Side-chain choices in a minibinder against HPr

The target is an HPr family protein from Bacillota, a small phosphocarrier of the kind used in bacterial sugar uptake.

Target sequence: MMTPIKVKNVKDIEKINQIVSNYTYDIWIHGKSGMADAKSILGMYVLKLDEPLTLVVPDNVNPKKLFKDLEEFIHFPAQAE

Starting binder, 79 residues: SLNEEDIAIAEKLVEELKAQGDEDNVLIMKHIIRHVKAGHATERQLQFILAIRGKNPVFRRLIEAAIRVARRQEAARNQ

Modelled complex:
């Protein structure tokens, strides 16, 4: 399951990392150049924040609570083409 | 582990990052230092961070020092 996110700065990385650390299932952030384990703060520092980012969770989990906790970062990309 | 000279150099470089207003790299270095002190950072992981964020020469020097510490920690575990 995937949802677009916007991460503005390194402080947002810290907030996301703190939230995702409360969950037992895998949580990934996917950018153009690759994926990072959202539970690894040092792993997230390799993300390029000026590119579109996607939050990825396993298909076999219910992400309802996680997405609510992360709602300030969940963002649909602009519809301009 | 860090000696007194390494600590003084690292503190001076962190203060220079703050004076430049590079808030992102200051936050990143805080977490790198914490993970290196705990033995939870690897040389490979730090090399990736250096490759992506190493444009600032002060930050580069700090990461390179952290890489040397992580390398020594890995060598000590293999003895």
């Amino acid at each position: 399951m995937m949802t677009p996110i916007k991460v503005k700065n390194v402080k947002d990385i810290e907030k996301i990392n703190q939230i995702v650390s409360n969950y037992t299932y895998d949580i990934w952030i996917h950018g153009k150049s690759g994926m990072a384990d959202a539970k690894s703060i040092l792993g997230m520092y390799v993300l390029k924040l000026d590119e579109p980012l996607t939050l990825v969770v396993p298909d076999n989990v219910n992400p309802k609570k996680l997405f609510k906790d992360l709602e300030e970062f969940i963002h649909f990309p602009a519809q301009a083409e | 582990s860090l000696n007194e000279e390494d600590i003084a150099i690292a503190e001076k470089l962190v203060e220079e990052l703050k004076a430049q207003g590079d808030e992102d790299n200051v936050l990143i270095m805080k977490h790198i230092i914490r993970h290196v002190k705990a033995g939870h950072a690897t040389e490979r992981q730090l090399q990736f961070i250096l490759a992506i964020r190493g444009k600032n020469p002060v930050f580069r020097r700090l990461i390179e020092a952290a890489i040397r510490v992580a390398r020594r920690q890995e060598a000590a575990r293999n003895q």

The site is largely helical. Target residues V10, I41, L42, Y45 and V46 offer a hydrophobic surface, accompanied by the polar N9 and the charged K11, E14 and K48. The binder meets it with its second and third helices. Nothing here rests on binding measurements: every structure and outcome is a prediction. Each candidate is built from the best design so far, called the parent, and compared with it. Residues belong to the binder unless marked as the target's.

The first candidate carries H35W in helix 2, where histidine rests against target L42. The result is a large predicted loss. No reliable bound arrangement emerges, perhaps because the larger indole ring does not fit.

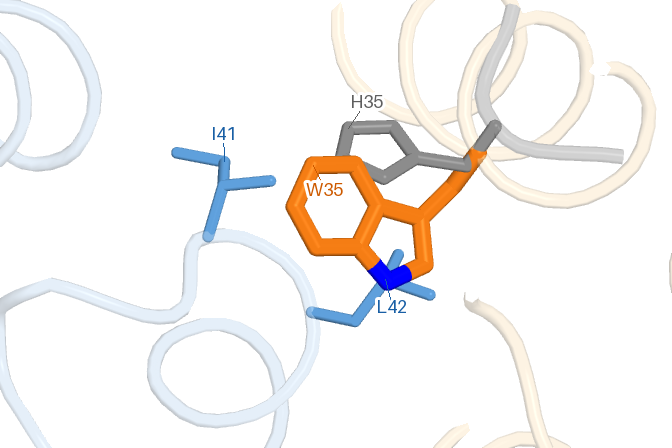
H35W beside target I41 and L42, with the old side chain gray, the new one orange and target residues blue. Each close-up shows one of several predicted models, with close polar atoms joined by dashes; the text goes by what most predictions agree on, which may be fewer bonds.

F48N replaces a helix 3 phenylalanine that only grazes target V46. The substitution is expected to enhance affinity, and this candidate becomes the parent. Asparagine is just as peripheral, and Q45 loses its contact with target L42, so the contacts do not explain the gain. A polar residue may simply suit a position with little to bury.

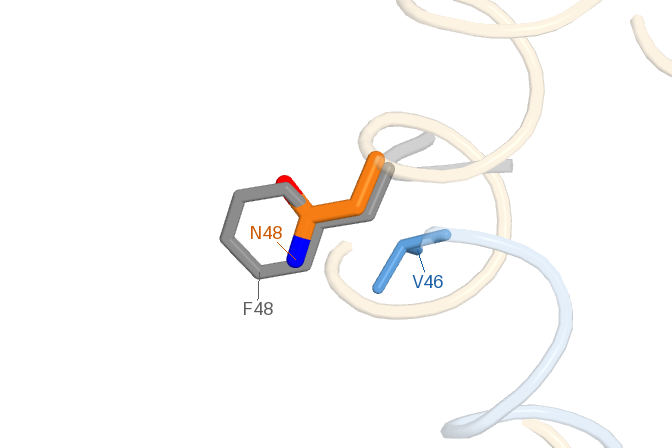
F48N beside target V46.

Q47K changes a helix 3 glutamine that makes no lasting contact with the target. Predicted affinity stays about level, and the parent is kept. Lysine finds no partner either, and although Q45 regains target L42, that contact brings no evident benefit.

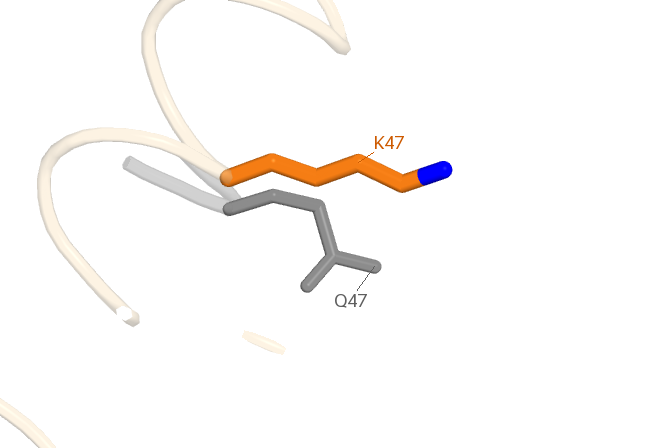
Q47K, with no target residue near enough to draw.

D24F/H31N alters two polar residues of helix 2. D24 lies against target V10 and hydrogen-bonds to its backbone, while H31 hydrogen-bonds to target E14 and touches target I41 and Y45. The modelled interface deteriorates sharply, and the binder can no longer be placed with confidence. Phenylalanine cannot supply the aspartate's hydrogen bond, but either substitution could be responsible.

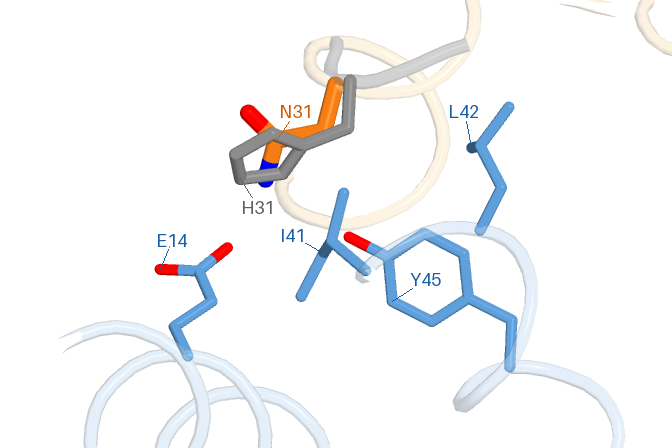
H31N laid onto the parent's pose, with target E14, I41, L42 and Y45.

D24A/I49R changes the same aspartate along with a helix 3 isoleucine seated on target L42 and Y45. The pair is computed to be strongly unfavorable and yields no dependable complex. Losing a hydrogen bond and pushing a charge onto a hydrophobic patch are both plausible causes, which this candidate cannot separate.

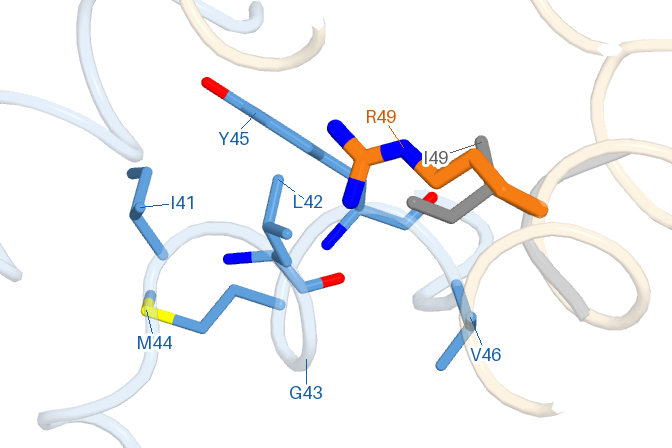
I49R laid onto the parent's pose, with target residues I41 through V46.

D24L changes only the aspartate at target V10. Predicted affinity falls steeply, and the binding geometry becomes uncertain. Leucine could in principle pack against valine, so the likely lesson is that hydrophobic contact cannot replace a short side chain that accepts a hydrogen bond from the target backbone.

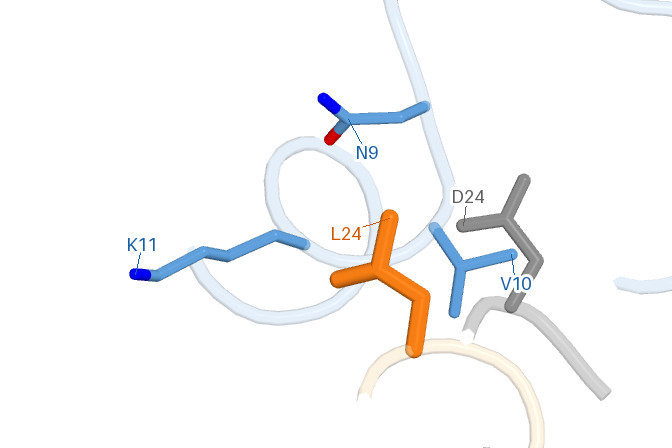
D24L beside target N9, V10 and K11.

I49L exchanges the isoleucine on target L42 and Y45 for its isomer. A large predicted loss follows, with no trustworthy placement of the binder. Size and hydrophobicity are conserved, which points to shape: isoleucine branches at the beta carbon, leucine one carbon farther out.

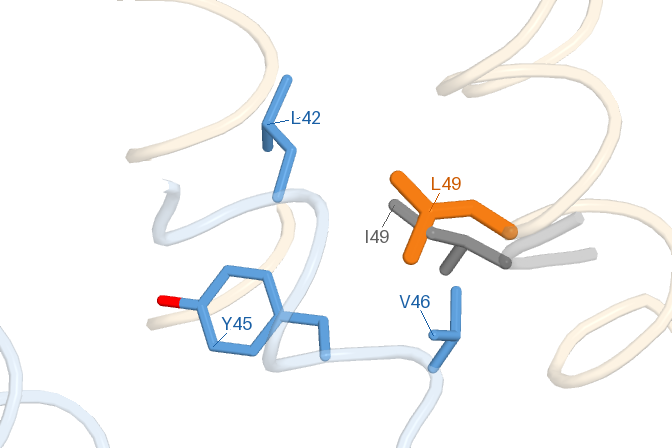
I49L beside target L42, Y45 and V46.

I49W puts an aromatic side chain at the same contact with target L42 and Y45. It is expected to reduce affinity greatly, and the parent stands. There is no convincing complex to inspect, but the leucine and tryptophan results together suggest a close fit around isoleucine.

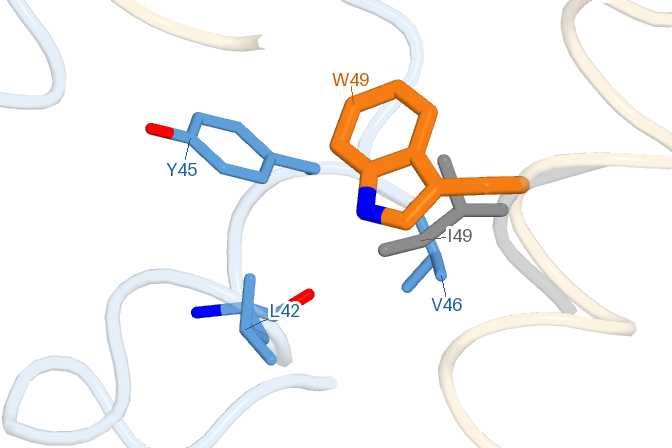
I49W laid onto the parent's pose, with target L42, Y45 and V46.

H31S/H40K replaces the histidine that contacts target E14, I41 and Y45, plus a loop histidine with no steady partner. The modelled interface improves, and both substitutions pass into the new parent. S31 gives up target E14 and I41 but touches and hydrogen-bonds to target Y45, while K40 brushes target L42. Elsewhere, D24 gains contact with target N9, and Q45 with target L42. The small serine may let the helix settle more snugly, though neither substitution can take sole credit.

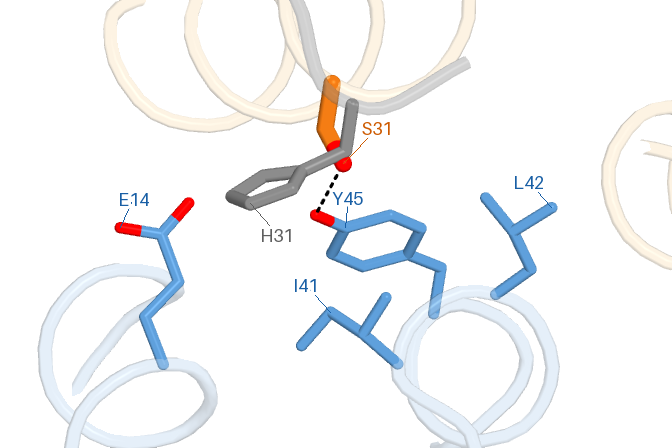
H31S beside target E14, I41, L42 and Y45.

I32A trims a helix 2 isoleucine at the fringe of target L42. The change is computed to be roughly neutral and is not retained. Alanine keeps the glancing contact, and a salt bridge between E23 and target K11 disappears. Neither that bridge nor bulk at position 32 seems essential.

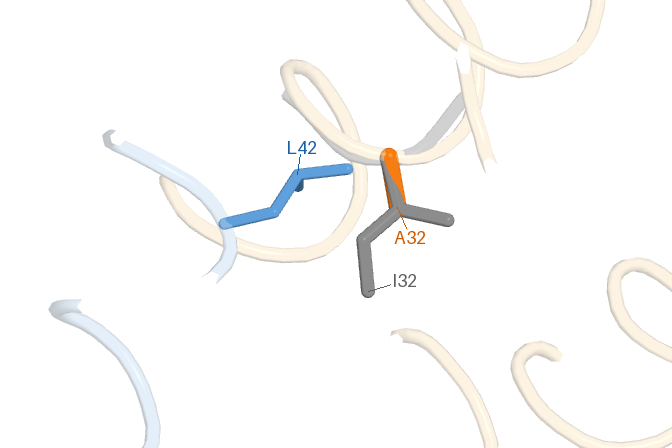
I32A beside target L42.

D24S/I28F replaces the aspartate at target N9 and V10, and a helix 2 isoleucine spanning target V10 and Y45. Predicted affinity falls far below the parent's, leaving no well-defined binding mode. Serine may be too short for the backbone hydrogen bond, phenylalanine may crowd its neighbors, or both.

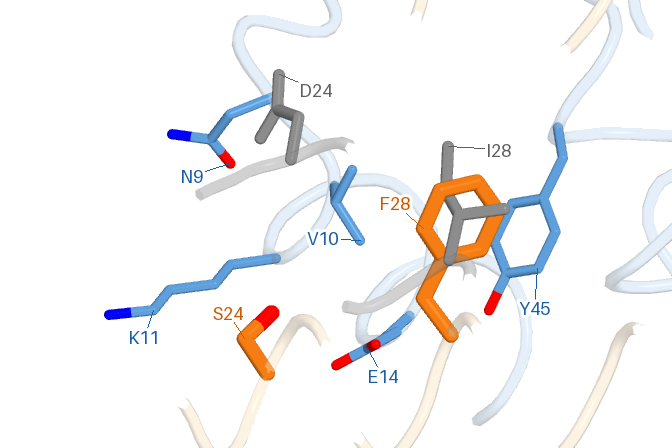
D24S/I28F with target N9, V10, K11, E14 and Y45.

I28T alone alters that contact with target V10 and Y45. The substitution is computed to be unfavorable. Threonine holds target Y45 but loses target V10, and a new contact between I32 and target Y45 does not compensate. Threonine keeps the beta branch, so the missing ingredient is probably nonpolar reach.

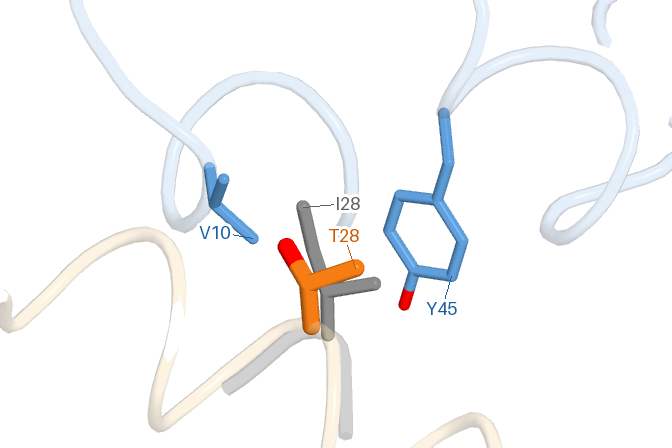
I28T beside target V10 and Y45.

S31I/I52M changes the serine bonded to target Y45 and a helix 3 isoleucine resting on target V46. The modelled interface deteriorates. I31 still touches target Y45 without the hydrogen bond, and M52 reaches target K48 as well as V46. Meanwhile, D24 loses target N9 and its bond to the target V10 backbone. Bulk at position 31 may displace helix 2, although the methionine could also contribute.

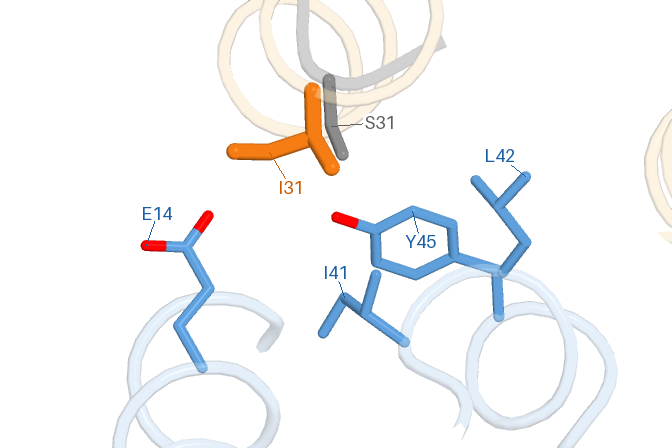
S31I beside target E14, I41, L42 and Y45.

D24Y/I52L swaps the aspartate at target N9 and V10, and the isoleucine on target V46. The predicted loss is large, and the binder finds no reliable position. The result matches every other candidate lacking D24, making tyrosine the likelier cause, but the effect of I52L is not isolated.

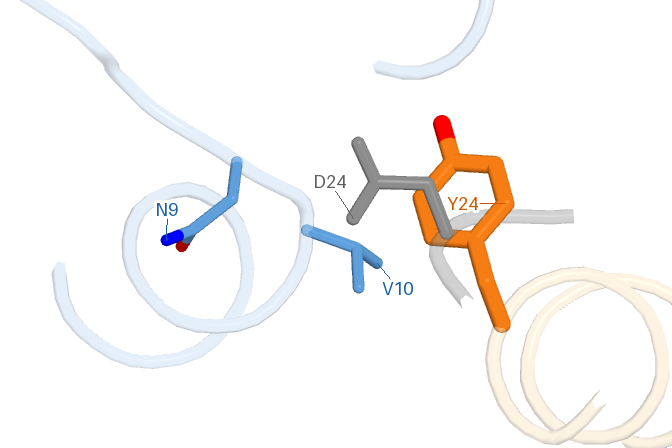
D24Y beside target N9 and V10.

M29G removes a helix 2 side chain that has no persistent contact with the target. Predicted affinity rises greatly, and this candidate becomes the parent. Glycine makes no steady contact either, and the salt bridge from E23 to target K11 is lost, so the contacts leave the gain unexplained. Glycine usually destabilizes helices, but here it might allow a helpful adjustment in the binder's own packing.

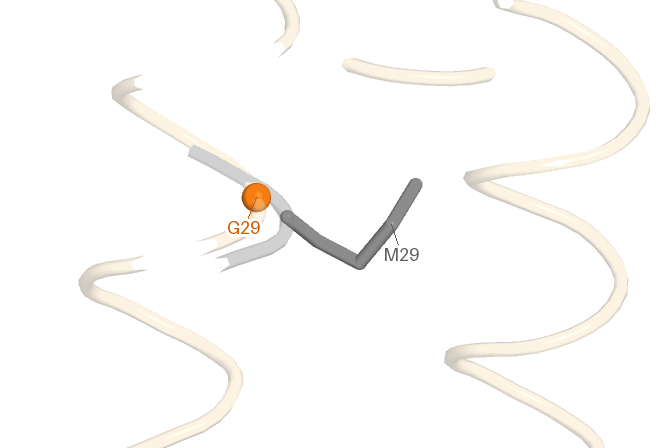
M29G, with no target residue close enough to show.

K40N replaces the loop lysine that skims target L42. Predicted affinity is essentially unchanged, so the parent remains. Asparagine makes the same faint contact, suggesting that a positive charge matters little here.

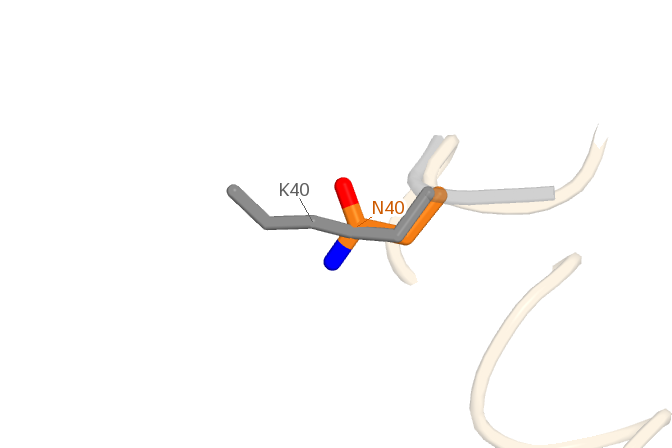
K40N, with no target residue within drawing range.

The best design overall carries M29G/H31S/H40K/F48N. Its interface is modelled with confidence, and it shows a large predicted gain over the start.

Final sequence: SLNEEDIAIAEKLVEELKAQGDEDNVLIGKSIIRHVKAGKATERQLQNILAIRGKNPVFRRLIEAAIRVARRQEAARNQ

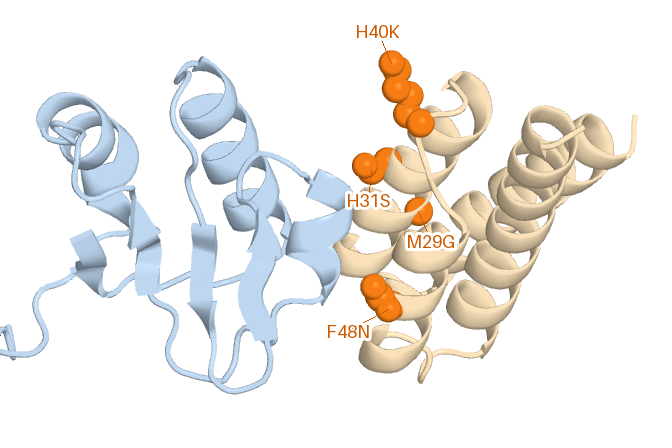
The final complex, with the target pale blue, the binder pale orange and the side chains that differ from the start as orange spheres.

The predictions favor a binder that covers the target's hydrophobic surface with closely fitted aliphatic side chains: I28 across target V10 and Y45, and I49 across target L42 and Y45. Around them, L27 lies on target V10, K11 and E14, H35 and Q45 meet target L42, and I52 meets target V46 and K48. Hydrogen bonds complete the interface, from D24 to the target V10 backbone, from the small S31 to target Y45, and from R53 to that tyrosine's backbone. Outside this core, the predictions favor asparagine at 48 and glycine at 29, and tolerate the substitutions tried at 32, 40 and 47.

They weigh against replacing the aspartate at 24, reshaping the isoleucine at 49, placing a shorter polar residue at 28 or putting tryptophan at 35. Added bulk at 28 or 31 is also suspect, though that evidence comes only from paired substitutions.